# Mutating a minibinder against an Enterococcus IrrE-like protein

The target was the IrrE N-terminal-like domain-containing protein from Enterococcus.

Target sequence: MEIVDLIRSLKKKFGTTDPFVLCEYLNIEVKYVDFLDNPRGRYDTILGDKIIFLSNKIKDSNDRFFICGHELGHGILHSDIASYYSLNSHSKSKTEREANQFSSLLIKELYFEDHDQYPSTVNELSSLYGLPEEYFYFLKTEKAEQCSNTDQLNAPLF

Starting binder sequence: MTVFEELLIKLERKGMELTDDAIAIIRDAYEYLKANSPDGKVSFRELAIGAHLFLVQAGFTDEQLRPFAKLNQ

The predicted pose of the binder on its target:
């Protein structure tokens, strides 16, 4: 299943792509802690409980949306294979890419949910939801995939 | 038996290597949690979470910390 199809399924099943609300539906605890500086978020299973830890430093920051979505991506896509990370560093880079893609697409849909339209610029996603600029390329349309390499730099993002 | 001693025993049974450094970090987590508890008491769950996070910050890997997921077994 493509990550885009997963996001669509989540939105259909739960009626939202707000990562904090999705955590409630999925029985994932979100806990803010004082001593988590790097990374600023983590997904862990402790005592059989699924927990996303977020730094207290981002509690009032819009960055919390992207960071929570990233860890939720690990909880949905990677929780069954987490034991293999230490065996293959390439596998770890792939799971980080997938978590970033998951969160980026989730945030795009959250913007639509909140505003009844997609953003006019990708900078709105950064300022309102903490989407890093290096992940804007995950938001490309199907038409951008059909363009030449030179034209992809100018393709619409939405 | 204290929740600190219980945690060390259970982690070792679940396969964690309890070096002197690991034990010291877990003790620091326990003392931190006691100092920040209203009644000076720390539950086993609170200690498991705090110890896990202190070990993460000290550079322990996900593989080294995997026993924490199994503590309820």
């Amino acid at each position: 299943m493509e990550i885009v199809d997963l996001i669509r399924s989540l939105k259909k099943k739960f009626g939202t792509t707000d990562p904090f609300v999705l955590c409630e539906y999925l029985n994932i605890e979100v806990k803010y802690v004082d001593f988590l500086d790097n990374p600023r978020g983590r997904y862990d299973t402790i005592l059989g409980d699924k927990i996303i830890f977020l730094s207290n430093k981002i509690k009032d920051s819009n960055d919390r949306f992207f960071i929570c979505g990233h860890e939720l991506g690990h909880g949905i896509l990677h929780s069954d294979i987490a034991s293999y990370y230490s065996l293959n560093s390439h596998s770890k880079s792939k799971t980080e890419r997938e978590a970033n893609q998951f969160s980026s697409l989730l945030i795009k849909e959250l913007y639509f949910e909140d505003h009844d339209q997609y953003p006019s610029t990708v900078n709105e996603l950064s300022s309102l939801y903490g989407l890093p600029e290096e992940y804007f390329y995950f938001l490309k349309t199907e038409k951008a995939e059909q363009c030449s390499n030179t034209d992809q730099l100018n393709a619409p993002l939405f | 038996m204290t929740v600190f001693e219980e945690l060390l025993i259970k982690l070792e049974r679940k396969g964690m290597e309890l070096t002197d450094d690991a034990i010291a970090i877990i003790r620091d987590a326990y003392e931190y949690l006691k100092a920040n508890s209203p009644d000076g008491k720390v539950s086993f769950r609170e200690l498991a979470i705090g110890a896990h996070l202190f070990l993460v910050q000290a550079g322990f890997t996900d593989e080294q910390l995997r026993p924490f997921a199994k503590l309820n077994q």

Every structure and binding outcome here was computed, and none was measured.

1. The starting binder served as the first parent sequence, meaning the best design so far, and received R45G and N72L. R45, in helix 3, had formed salt bridges with target E29 and D49. Both it and the loop residue N72 had touched target L47, with N72 also hydrogen bonding to that residue's backbone. We'd expect this variant to bind far more weakly than the parent sequence. It could not be placed reliably on the target. Losing the charge pairs and putting a flexible glycine in a helix were both plausible causes, and neither mutation was kept.

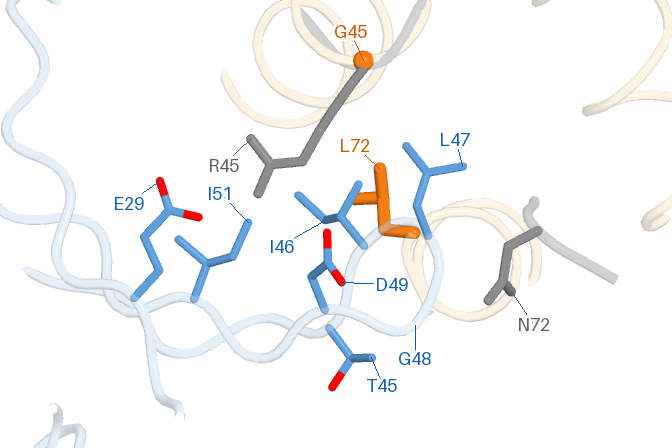
R45G and N72L overlaid on the parent's pose near target E29, L47 and D49, with old side chains gray, new ones orange and target residues blue. The close-ups each come from a single predicted structure, whose polar contacts are dashed; the text counts only contacts that most of the models share.

2. F68T and N72V changed two neighbors of target L47. F68, in helix 4, had shared a backbone hydrogen bond with it. The interface was predicted to bind much worse, and no trustworthy pose emerged. Threonine and valine branch close to the backbone, which may have distorted this end of the binder. The parent sequence stayed.

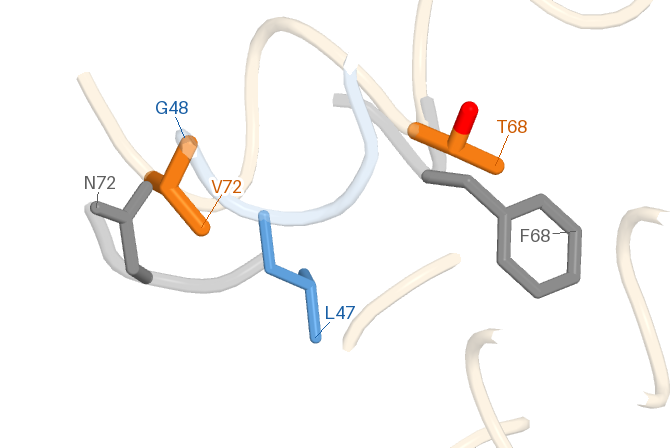
F68T and N72V beside target L47 and G48.

3. R66F and N72W introduced aromatic rings. R66, in helix 4, had rested against target S83, and N72 against target L47. This variant was predicted to be a far weaker binder and was dropped. Its placement was uncertain, so crowding by the rings could only be a guess.

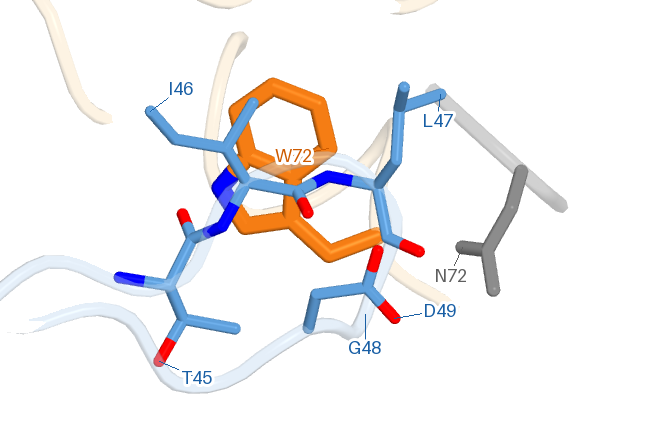
N72W overlaid on the parent's pose, near target residues T45 through D49.

4. A48S and I49V altered adjacent positions in helix 3. A48 had touched target L47, while I49 had nestled among target I46, I51 and F53. Computed binding was judged far worse than that of the parent sequence, which remained in place. No dependable complex was found. Although both changes were modest, a hydroxyl beside leucine and a shorter hydrophobic side chain could each have spoiled a close, nonpolar fit.

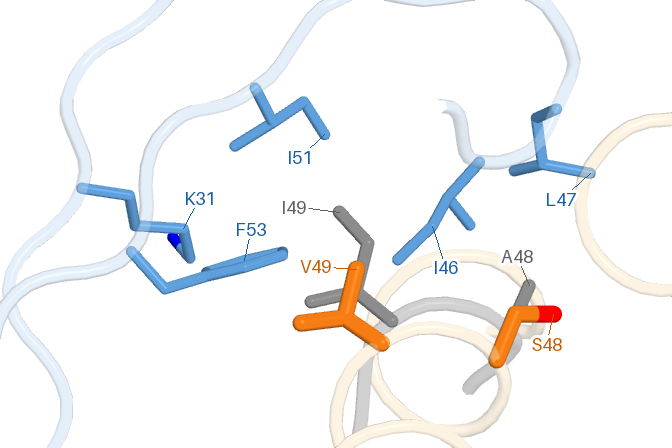
A48S and I49V near target I46, L47, I51 and F53.

5. E46D and H52F also fell in helix 3. E46 had made no consistent contact with the target, whereas H52 had lain against target D44 and I46. We'd expect stronger binding here, and this variant became the parent sequence with both mutations. F52 kept the histidine's partners and also reached target R42 and F53. Binder D46 still lacked a partner, and N72 lost its hydrogen bond. The larger, nonpolar ring was the likelier source of the gain, though the pair could not separate the effects.

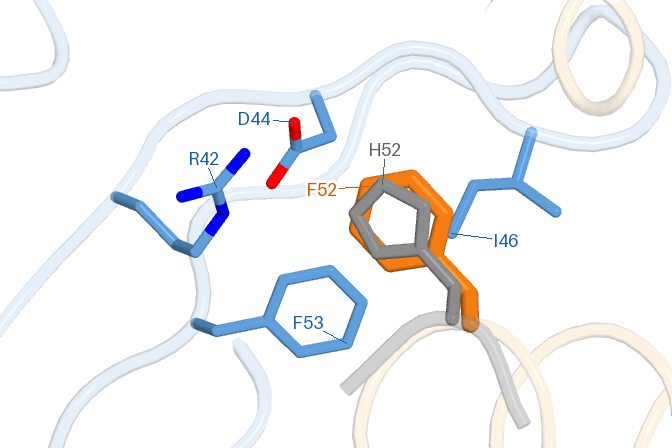
H52F among target R42, D44, I46 and F53.

6. V56D and R66Q came next. V56, in helix 3, had leaned on target R42, and R66 had only grazed target S83. The modelled interface bound much worse, so the variant was discarded. Yet D56 gained a salt bridge to target R42, N72 recovered its hydrogen bond, and binder D62 no longer sat close to the like-charged target D44. Q66 had no regular partner. These contacts did not explain the decline, although aspartate is costly to shield from water and suits helices poorly.

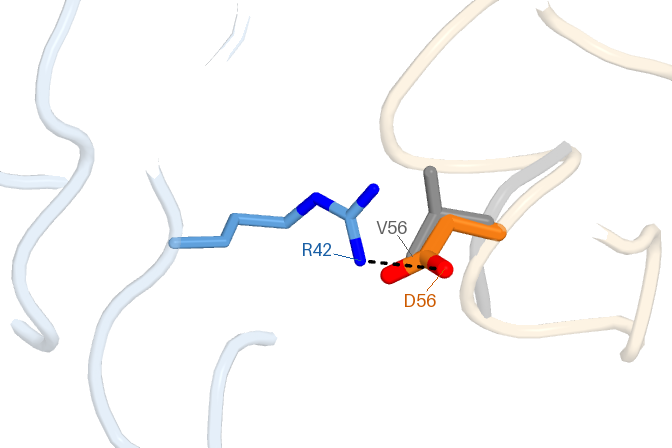
V56D beside target R42.

7. F52H and Q57E restored the histidine and added a charge to helix 3. F52 had touched target R42, D44, I46 and F53, while Q57 had rested on target F35 and hydrogen bonded to its backbone. The variant was predicted to be a weaker binder than the parent sequence and was set aside. H52 reached only target D44 and I46, and E57 just brushed F35, without the hydrogen bond. Either loss could have contributed.

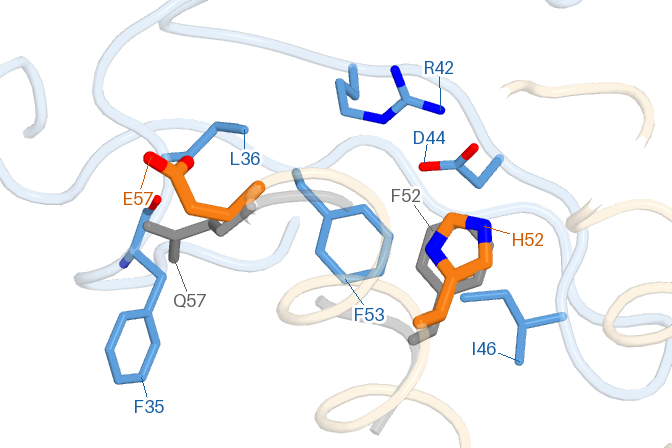
F52H and Q57E near target F35, R42, D44, I46 and F53.

8. F52Y and R66A added a hydroxyl to the ring spanning target R42 to F53 and trimmed the arginine that skimmed target S83. Predicted binding was judged far worse, leaving the parent sequence unchanged. Y52 hydrogen bonded to target R42 and D44 but lost target F53, and A66 found no lasting partner. The new polar bonds may have been a poor trade for nonpolar contact, but this was also another decline involving R66.

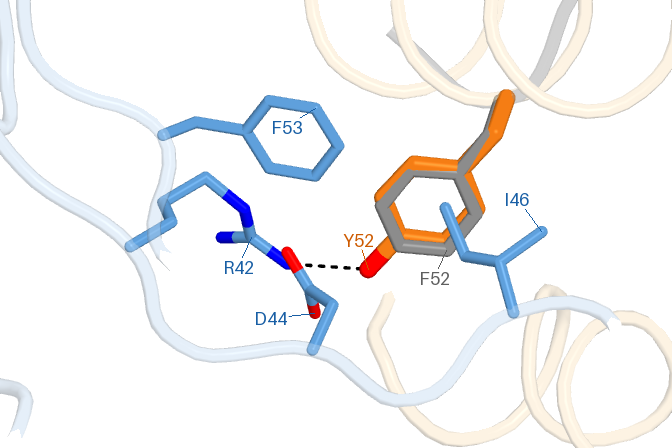
F52Y among target R42, D44, I46 and F53.

9. F52Q and F68M removed two rings, one from the patch around target I46 and one from the residue bonded to the backbone of target L47. We'd expect far weaker binding than the parent's, and neither mutation went forward. The complex could not be modelled with confidence. Glutamine was probably too polar and flexible to replace F52, while methionine may have supported helix 4 less well.

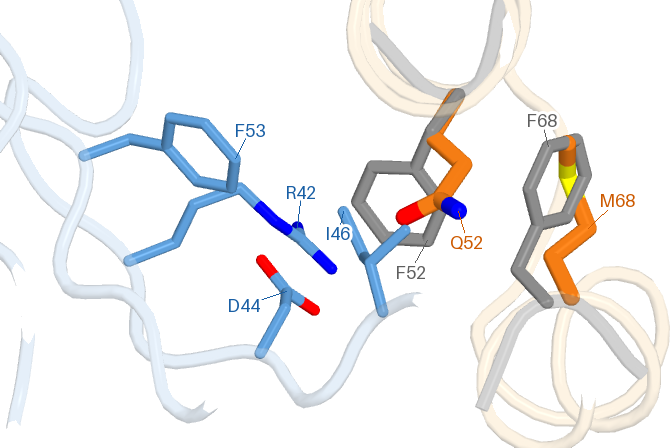
F52Q and F68M overlaid on the parent's pose, with target R42, D44, I46 and F53.

10. Q57P and L71Y changed the hydrogen bond donor to target F35 and a loop residue that had touched target L47. The interface was predicted to bind worse, and the parent sequence was retained. The binder shifted: P57 still touched target F35, but Y71 now met target G48. Binder L11 and K14 moved against target L47 as R45 and A48 left it, and I49 lost target F53. Proline's disruption of the helix or tyrosine's bulk could have driven this rearrangement.

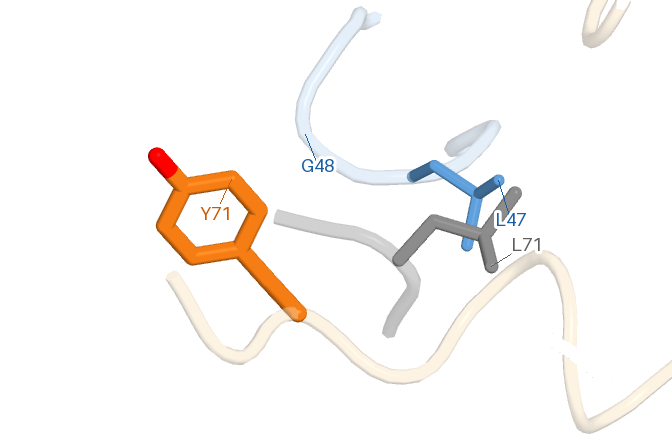
L71Y near target L47 and G48, with the old binder overlaid on the new pose.

11. F44Y, in helix 3, and N72T both replaced residues lying against target L47. This variant was expected to be a weaker binder and was not kept. Y44 held its contact, but T72 made only a glancing one. F68 lost its backbone bond to target L47, and binder A69 lost target T45, suggesting that the end of helix 4 had loosened.

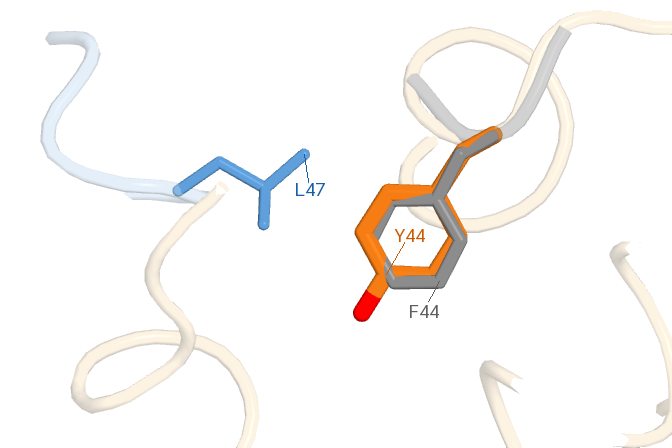
F44Y beside target L47.

12. A48F and I49A rearranged bulk within helix 3. A48 had touched target L47, and I49 had reached target K31, I46, I51 and F53. Computed binding was judged far worse, so the parent sequence stood. No reliable pose was obtained. Together with variant 4, this suggested a snug fit needing a small nonpolar residue at 48, a full-sized hydrophobic one at 49, or both.

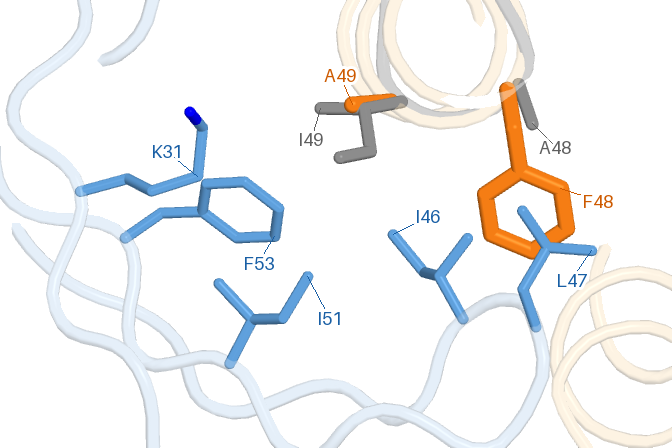
A48F and I49A overlaid on the parent's pose, near target K31, I46, L47, I51 and F53.

13. L53M and D62W changed helices 3 and 4. Binder L53 had touched target V33 and F53, while D62 had formed a salt bridge with target R42, close to the like-charged target D44. We'd expect much weaker binding, and the variant was dropped. M53 kept only target F53. W62 hydrogen bonded to target S83 and lay against S83 and Y85, while F52 lost target R42 and A69 lost target T45. The new contacts apparently could not repay the lost salt bridge and packing.

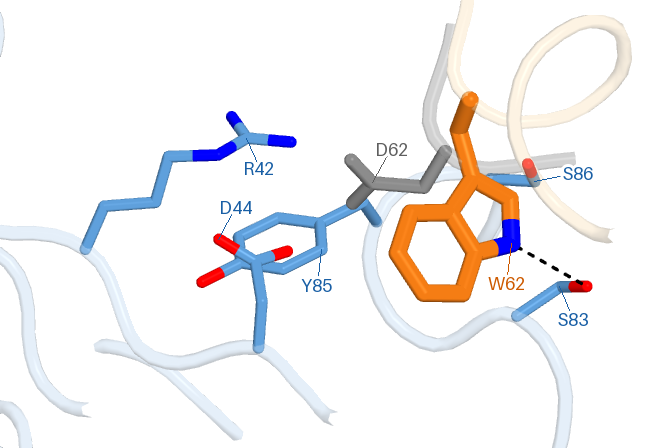
D62W near target R42, D44, S83, Y85 and S86.

14. F52Y and F68L revisited the ring beside target I46 and the backbone partner of target L47. The interface was predicted to bind far worse, and the parent sequence stayed. Y52 hydrogen bonded to target D44 but lost R42 and F53. L68 only skimmed target L47, whose backbone now bonded to binder A69. Binder Y32 gained a hydrogen bond to target D34, but F44 and R45 left target L47, and I49 left target I46. Once again, new polar bonds seemed unable to replace hydrophobic contact.

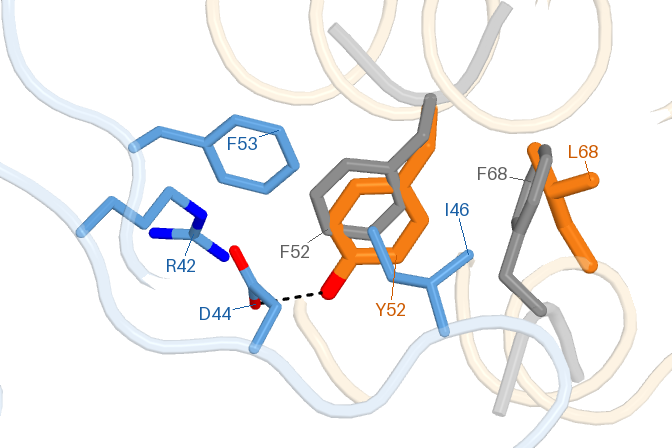
F52Y and F68L, with target R42, D44, I46 and F53.

15. I9E and Q57E added negative charges. I9, in helix 1, had no persistent target contact, while Q57 had hydrogen bonded to the backbone of target F35. The variant was predicted to bind about as well as the parent sequence, which it did not replace. E9 had no partner either, and E57 rested on target F35 without the hydrogen bond. That bond therefore seemed dispensable, pointing to F52H as the likelier cause of the decline in variant 7.

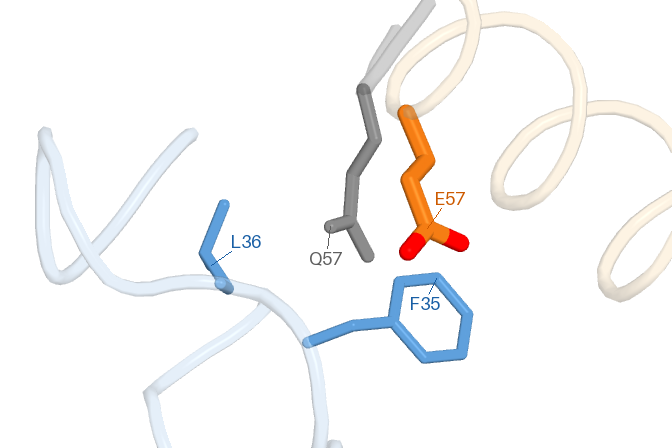
Q57E beside target F35 and L36.

16. T2D and K70Y changed an N-terminal loop residue and a helix 4 residue, neither in regular contact with the target. Predicted binding was judged better, and both mutations entered the parent sequence. Neither D2 nor Y70 gained a consistent partner, so the contacts left this result unexplained. An aspartate near the start of a helix can stabilize it, but such an indirect effect remained speculation.

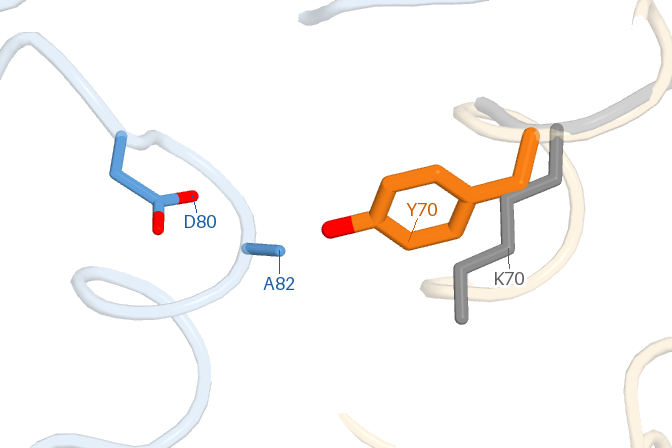
K70Y with target D80 and A82.

17. L53A and A69L shrank one side chain and enlarged another. Binder L53 had touched target V33, F35 and F53. A69, in helix 4, had sat against target T45 and shared a backbone hydrogen bond with target G48. We'd expect far weaker binding, and the parent sequence was kept. The variant had no convincing pose. Alanine may have left a gap in the hydrophobic patch, while leucine may have prevented the backbones from approaching closely.

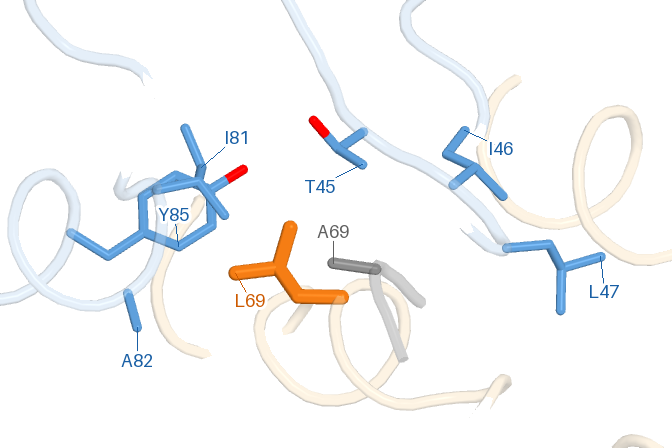
A69L near target T45, I46, L47, I81, A82 and Y85.

18. R66M and L71Y replaced an arginine that lightly touched target A82 and S86 and a leucine lying against target L47. The modelled interface bound much worse, and neither mutation was adopted. M66 met target Y85, while Y71 left target L47 and grazed I81. Binder K14 moved against target L47 as R45 left it, and binder L53 and F54 lost target V33 and F35, respectively. Variant 10 had shown a similar exchange around L47, suggesting that tyrosine at 71 unsettled the fit.

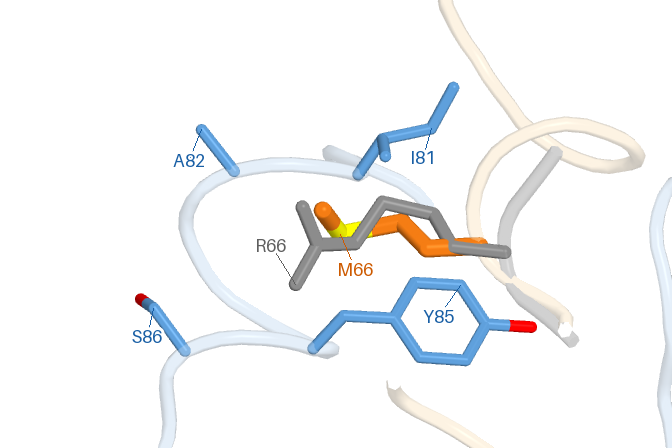
R66M near target I81, A82, Y85 and S86.

The best design was variant 16, carrying T2D, E46D, H52F and K70Y. It had a confidently modelled interface and was predicted to bind far better than the starting binder.

Final binder sequence: MDVFEELLIKLERKGMELTDDAIAIIRDAYEYLKANSPDGKVSFRDLAIGAFLFLVQAGFTDEQLRPFAYLNQ

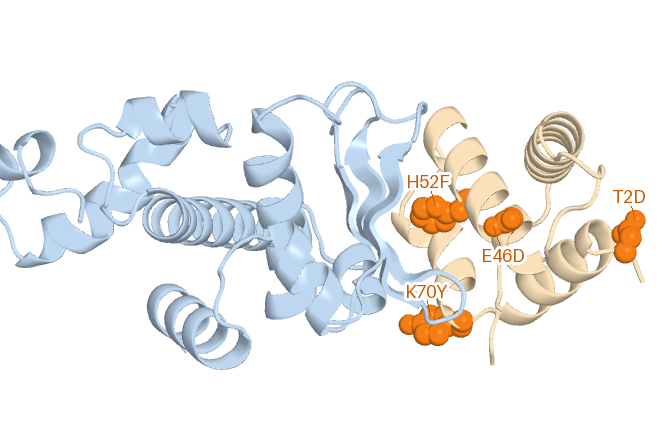
The final complex, with the target pale blue, the binder pale orange and side chains that differ from the start as orange spheres.

The predictions favored a close hydrophobic fit along binder helix 3. I49, F52 and L53 covered the target's strand residues around I46 and F53, while F54 and Q57 met target F35. Phenylalanine was the best-supported choice at position 52, since variants with histidine, tyrosine or glutamine all ranked lower. Position 57 appeared to accept glutamate.

Target L47 was surrounded by binder F44, R45, A48, L71 and N72, and the backbones of F68 and A69 bonded to target L47 and G48. Here the predictions favored small alanines at 48 and 69, phenylalanine at 68 and leucine at 71. They also favored keeping the salt bridges from binder R45 to target E29 and D49, and from binder D62 to target R42, with nonpolar V56 alongside. Every variant replacing R66 fared far worse, although its light contacts did not explain why.

Because mutations came in pairs, these preferences remained inferences. Overall, the predictions favored avoiding shorter side chains at 49 and 53, extra bulk around target L47, and glycine or proline in helix 3. They gave no support to trading hydrophobic contact for an extra hydrogen bond or salt bridge.